# Nanobody variants against a required for excision 1-B domain-containing protein

The target is a required for excision 1-B domain-containing protein from Euteleostomi, possibly a single domain of it. The binder is a 124-residue nanobody.

Target sequence: MTGEAVRELLQRLRALQSERVETYRLFEEGHRAYLSSAPRYDFPRYRQLVHEVTVAFSGISREVLDIAGRLRDELGRPDLAQHLARLQEREQEKLQLTAQLQLARQQAQEQPEVDTHQQEVQELKHK

Starting nanobody: QVKLEESGGGSVQTGGSLRLTCAASGRTDSILSVGWFRQAPGKEREFVSGIRWIGGKTGYADSVKGRFTISRDNAKNTVDLQMNSLKPEDTAIYYCAASRRVRMLTSPSDAAYWGQGTQVTVSS

A model of the two together, with the target as the first chain:
Amino acid sequence: MTGEAVRELLQRLRALQSERVETYRLFEEGHRAYLSSAPRYDFPRYRQLVHEVTVAFSGISREVLDIAGRLRDELGRPDLAQHLARLQEREQEKLQLTAQLQLARQQAQEQPEVDTHQQEVQELKHK
Amino acid sequence: QVKLEESGGGSVQTGGSLRLTCAASGRTDSILSVGWFRQAPGKEREFVSGIRWIGGKTGYADSVKGRFTISRDNAKNTVDLQMNSLKPEDTAIYYCAASRRVRMLTSPSDAAYWGQGTQVTVSS
Repeated sequence: MTGEAVRELLQRLRALQSERVETYRLFEEGHRAYLSSAPRYDFPRYRQLVHEVTVAFSGISREVLDIAGRLRDELGRPDLAQHLARLQEREQEKLQLTAQLQLARQQAQEQPEVDTHQQEVQELKHK
Repeated sequence: QVKLEESGGGSVQTGGSLRLTCAASGRTDSILSVGWFRQAPGKEREFVSGIRWIGGKTGYADSVKGRFTISRDNAKNTVDLQMNSLKPEDTAIYYCAASRRVRMLTSPSDAAYWGQGTQVTVSS
């Protein structure tokens, strides 16, 4: 029973990670559509996209933290809860880098003569 | 802890129009897609239309494409289905459903929440 409960929570975690992957795909798709609308950029639509993505990531993170809490407090698995905490830290950093990369790519497209924008894109891609 | 409530159903003649509204209340920040499904007597519940939270992308079953339009109002927490050029074969109970998944809700098995349904009847 306890092993089955842990397995079910880990299956739920895998589903949540799949939702993260899809959320990133949609974020990139919307950003690329925004960049392709040059020179008449639709900033309000892009700002709405960022809001929508933020809401989705916040919901996913809340569910992962719930899983971590149940592993620690109900199922006696603080080792697994600690791994989830590290996962959450990496996901937060990845979101920040994704946003930075999107901004750098926009700057490189708008100001192609400014070499530092292209340098930043290359640096962010290797992180 | 999400409640979905449909309204706007009723009876119309062939060629008529109806507008269905799905109102969401409770923990609505967990809803990432909304769909309309319908069930005619003796048939399985089938996808009609859906709208995704991220990007607002819409989708339609082939049988309603061009006649039905789904839209959302984030301020009111509502999703509407405008049904035009109605046919007798559109007669069914229409259900609002919501998902916590990012992908568009197109299958009944993916829904996390269901409304009670509203009857739409289209007469000859």

The site lies on two helical stretches of the target, L16 to G30 and Q48 to E63, where hydrophobic L26, L49, V53, V55 and A56 sit among acidic E19, E22, E29, E52 and E63. Numbering is sequential along each chain and follows no antibody scheme. All structures and effects here are computed, and real binding may differ. Each variant mutates the nanobody and is compared with the parent sequence, the best design up to that point.

## 1. Variant I54R

The predicted effect of I54R is strongly unfavorable for binding. In CDR2, I54 rests against target L26, E52 and V53, whereas the arginine variant cannot be placed reliably. A long, charged side chain probably suits this partly hydrophobic patch poorly.

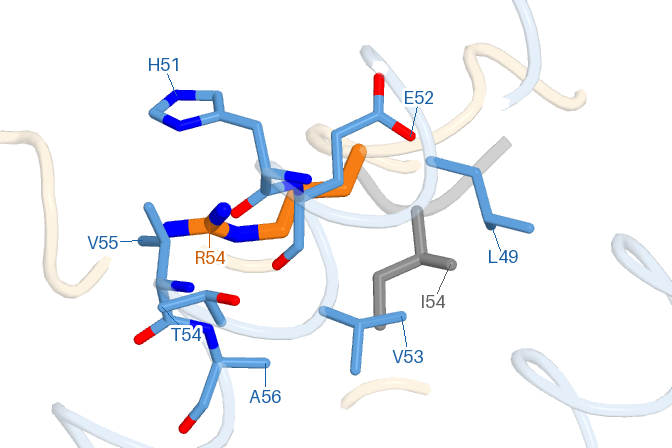
I54R, with the variant laid onto the parent's pose near target E52 and V53 (old side chain gray, new orange, target residues blue). These views use one predicted model apiece and draw its polar contacts as dashes; a bond that most other predictions lack is treated as absent in the text.

## 2. Variant R52W

For binding to the target, R52W is predicted to be very harmful. R52 of CDR2 lies against target L26, close to the like charge of target R25. Tryptophan removes that potential repulsion but yields no dependable binding mode, perhaps because its rigid ring cannot follow arginine's path.

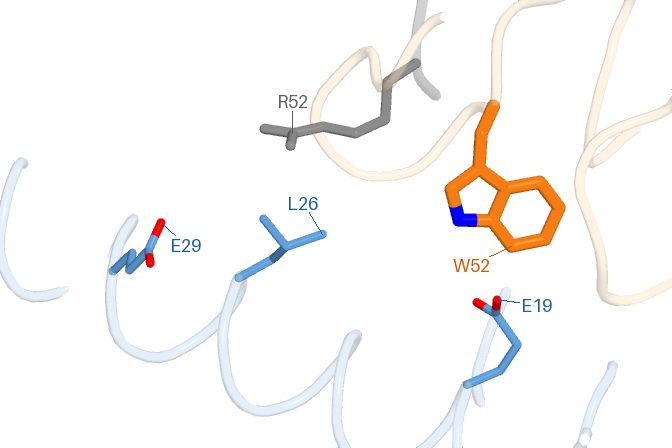
R52W beside target E19, L26 and E29.

## 3. Variant R27D/R103H

Compared with the parent sequence, the binder carrying R27D and R103H shows a predicted gain in affinity. Position 27 in CDR1 makes no stable target contact before or after. In CDR3, R103 forms a salt bridge with target E19 and packs against E22, while histidine only grazes E19. Binder V102 also loses target L26. The contacts do not explain the gain, and neither mutation is isolated. Both are carried forward.

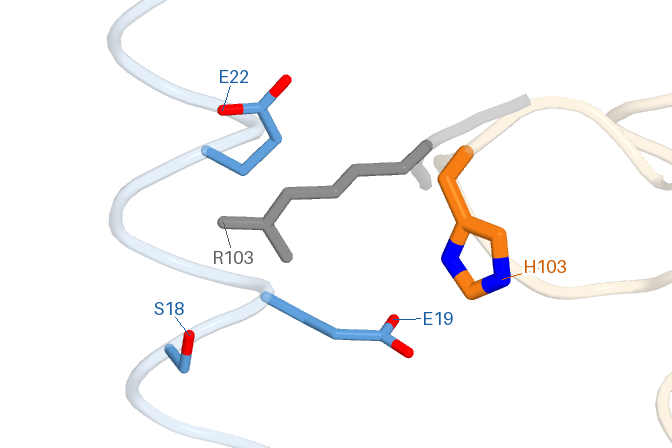
R103H beside target S18, E19 and E22.

## 4. Variant D29E/R52Y

The modelled effect of D29E with R52Y is strongly unfavorable. In CDR1, D29 brushes target V55, and glutamate brushes H51 and V55. Tyrosine at 52 holds no lasting contact, giving up target L26, although binder V102 gains packing on E19. The lost L26 contact is a plausible cause, but the two mutations are not separated.

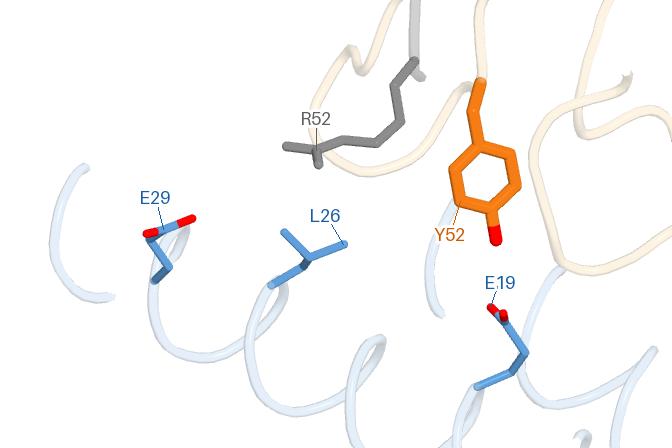
R52Y beside target E19, L26 and E29.

## 5. Variant W53L/I54T

For binding, W53L with I54T is expected to be very harmful. W53 of CDR2 packs against target E52, which leucine scarcely reaches. The new threonine hydrogen-bonds to the E52 backbone and packs on target E52, V53 and A56, but leaves L26.

The nanobody shifts, and its R52 trades target L26 for polar bonds to E19 and T23. Binder L32 loses target A56, and R101 loses its salt bridge to E19. The new polar contacts apparently do not compensate.

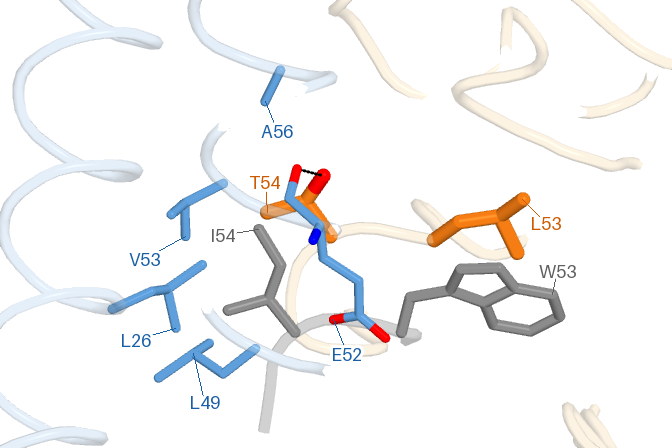
W53L and I54T among target L26, E52, V53 and A56.

## 6. Variant R52L

Relative to the parent sequence, the binder carrying R52L shows a predicted loss of affinity, milder than the preceding losses. Though hydrophobic, leucine does not take over the packing on target L26 or make any other stable contact. Binder G55 gains a backbone hydrogen bond to target E52. Arginine's reach may matter more than its proximity to target R25.

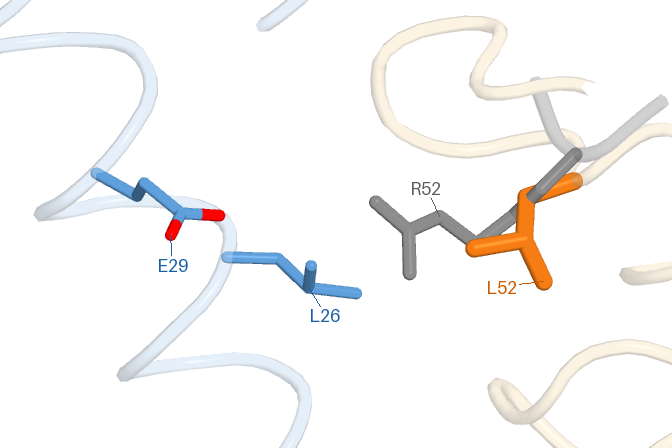
R52L beside target L26 and E29.

## 7. Variant L32I

The computed effect of L32I is strongly unfavorable for binding. L32 in CDR1 sits against target V55 and A56, and its isomer leaves the complex without a trustworthy arrangement. Isoleucine branches closer to the backbone, so shape appears to matter here beyond hydrophobicity.

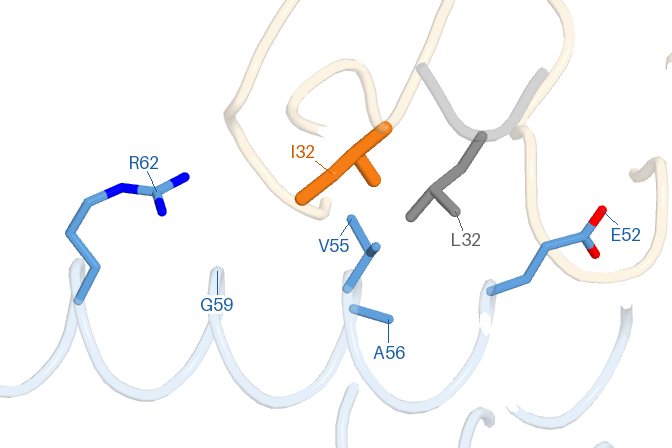
L32I near target E52, V55 and A56.

## 8. Variant R52K

For binding to the target, R52K is predicted to be very harmful. Lysine forms a salt bridge with target E22 but remains near R25 and no longer packs on L26. Positive charge alone is apparently insufficient, and arginine's flat guanidinium group may offer a better packing surface.

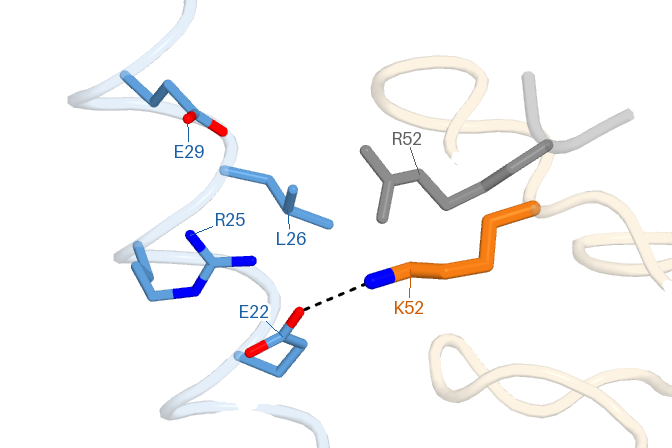
R52K among target E22, R25, L26 and E29.

## 9. Variant R52D/G55Q

Against the parent sequence, the binder carrying R52D and G55Q shows a large predicted loss of affinity. G55 in CDR2 only skims target R45. Aspartate at 52 could in principle pair with target R25, but no reliable complex emerges. The loss fits the other replacements of R52, so it says little about glutamine at 55.

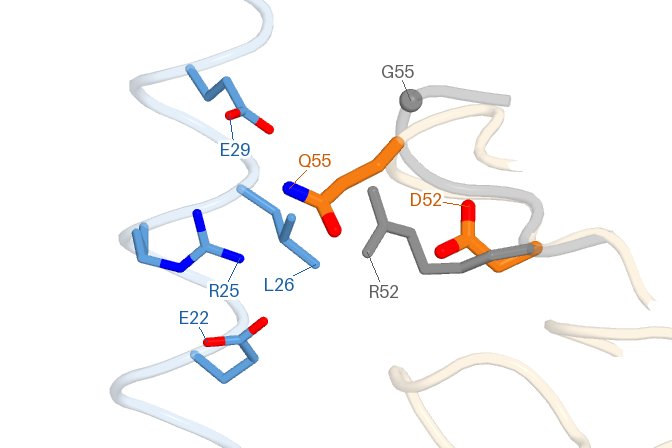
R52D and G55Q, with the variant laid onto the parent's pose near target E22, R25, L26 and E29.

## 10. Variant R52S/I54S

The expected effect of R52S with I54S is strongly unfavorable. Both original side chains lean on target L26, and I54 also covers E52 and V53. The variant's placement is uncertain, plausibly because two small, polar serines cannot cover that surface.

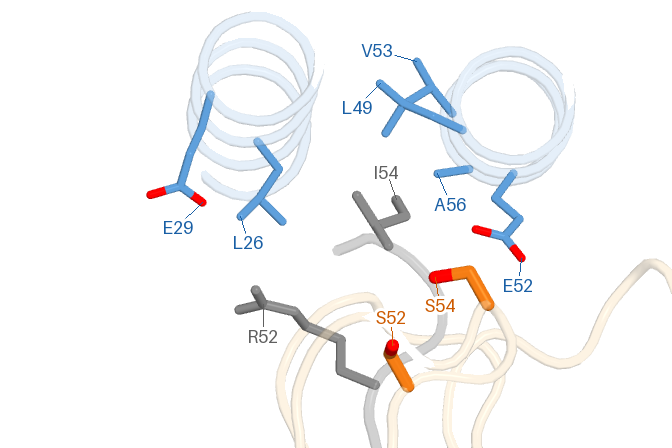
R52S and I54S, with the variant laid onto the parent's pose near target L26, E52 and V53.

## 11. Variant G55L

For binding to the target, G55L is predicted to be beneficial. Where glycine has only a glancing contact with target R45, leucine packs against L26, E29 and L49. It spans both helical stretches and probably buries hydrophobic surface that glycine leaves open. G55L joins the parent sequence.

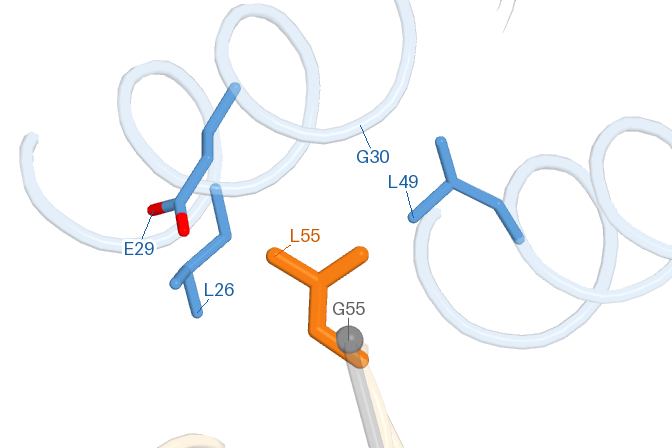
G55L among target L26, E29, G30 and L49.

## 12. Variant I54Y

Compared with the parent sequence, the binder carrying I54Y shows a large predicted loss of affinity. Tyrosine keeps target E52 but exchanges L26 and V53 for V55, and the nanobody moves. Binder R52 gains a salt bridge to target E19 and binder L55 gains contacts with E52, while L32 loses target V55 and A56. The ring is probably too bulky for the space isoleucine fills.

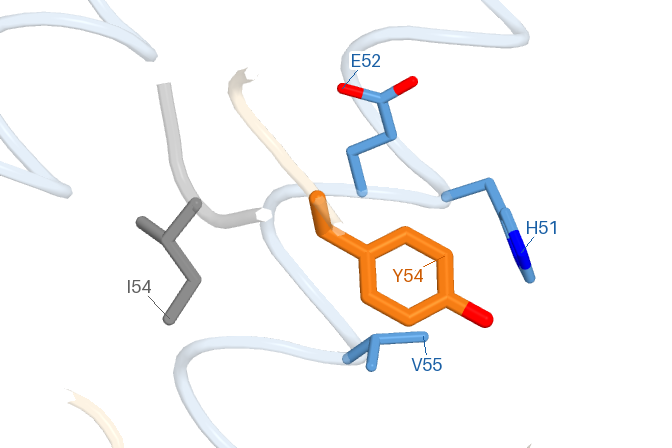
I54Y near target H51, E52 and V55, with the old binder laid onto the new pose.

## 13. Variant L55G/R101K

The predicted effect of L55G with R101K is strongly unfavorable. Glycine surrenders leucine's packing and only grazes target L26. In CDR3, lysine packs on target E63 in place of arginine's salt bridge to E19. In the shifted complex, binder R52 leaves target L26 for E19, and V102 meets E19 and I60. Undoing G55L likely explains part of the loss, and R101K may add to it.

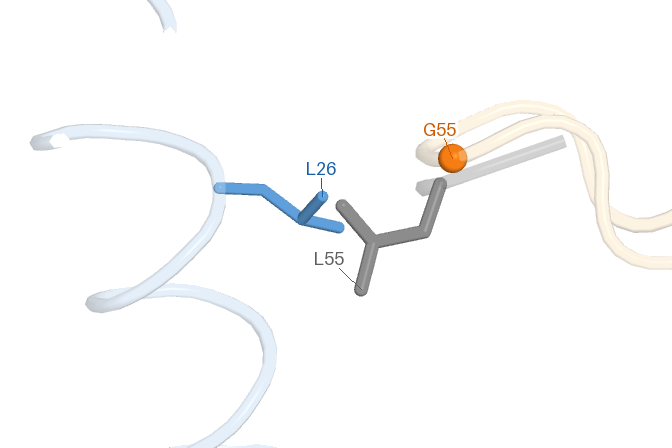
L55G near target L26, with the old binder laid onto the new pose.

## 14. Variant W53R

For binding, W53R is modelled as very harmful. Tryptophan packs on target E52, whereas arginine forms a salt bridge with it and contacts target V55, with the nanobody in a different pose. The charge pairing apparently comes at the expense of the parent's overall fit.

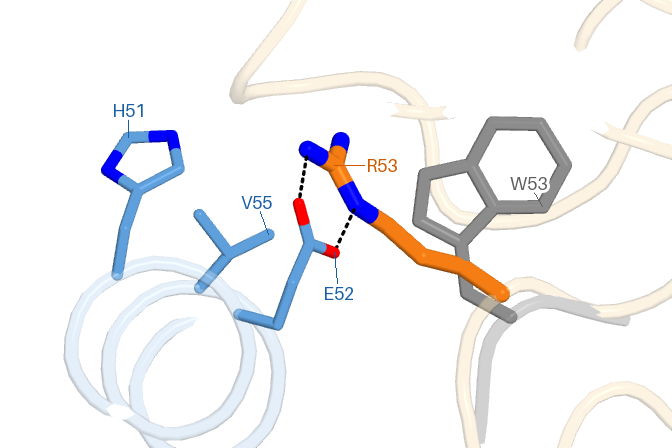
W53R near target H51, E52 and V55, with the old binder laid onto the new pose.

## 15. Variant W53V/H103R

Relative to the parent sequence, the binder carrying W53V and H103R shows a predicted gain in affinity. Valine retains the packing on target E52 with a much smaller side chain. The restored R103 bridges to target E19, hydrogen-bonds to S18 and packs on E22, where histidine had little contact.

Binder D29 gains a hydrogen bond to target H51, L55 adds target G30, and R101 now packs on E19 instead of forming a salt bridge with it. Either mutation may contribute, and both are kept.

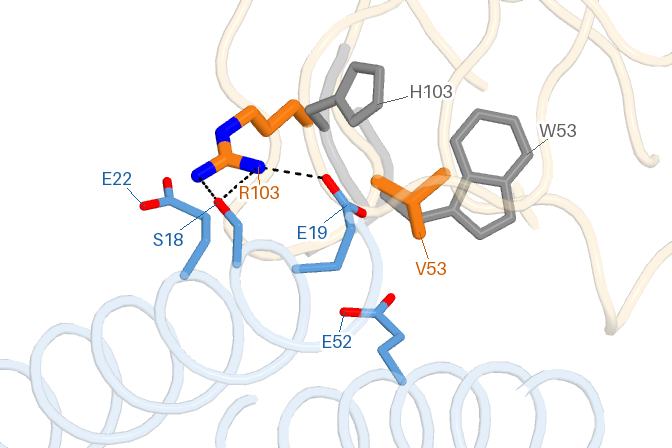
W53V and H103R with target S18, E19, E22 and E52.

## Resulting design and target preferences

Variant 15 is the best design overall. It differs from the start by R27D, W53V and G55L, has a confidently modelled interface, and is predicted to bind far better.

Final nanobody: QVKLEESGGGSVQTGGSLRLTCAASGDTDSILSVGWFRQAPGKEREFVSGIRVILGKTGYADSVKGRFTISRDNAKNTVDLQMNSLKPEDTAIYYCAASRRVRMLTSPSDAAYWGQGTQVTVSS

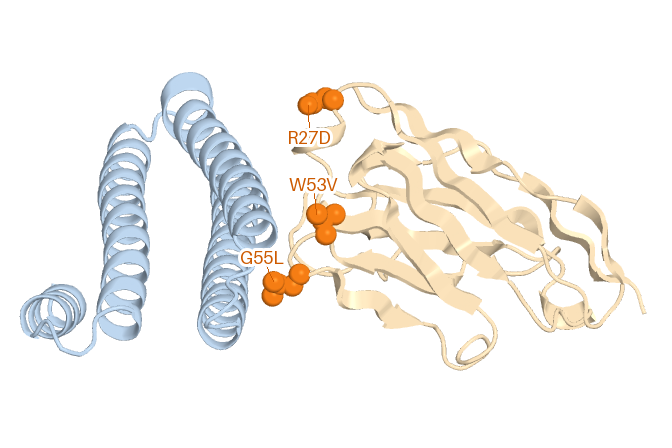
The whole final complex, with the target pale blue, the binder pale orange and side chains that differ from the start as orange spheres.

The predictions favor a CDR2 that covers target L26 and its surroundings. This calls for arginine at binder position 52, despite nearby target R25, a compact hydrophobic isoleucine at 54, and leucine at 55 reaching target L49. Valine suffices at 53 against target E52, and leucine at 32 suits target A56.

In CDR3, the favored design presents arginines to acidic residues, R101 to target E63 and R103 to E19, while the V102 backbone also bonds to E19. The case for R103 is less firm, since histidine appears in an improved variant too.

The predictions argue against replacing binder R52, against charged, small polar or aromatic residues at 54, and against isoleucine at 32 or arginine at 53. They also disfavor new salt bridges that come with displaced packing on target L26 or A56.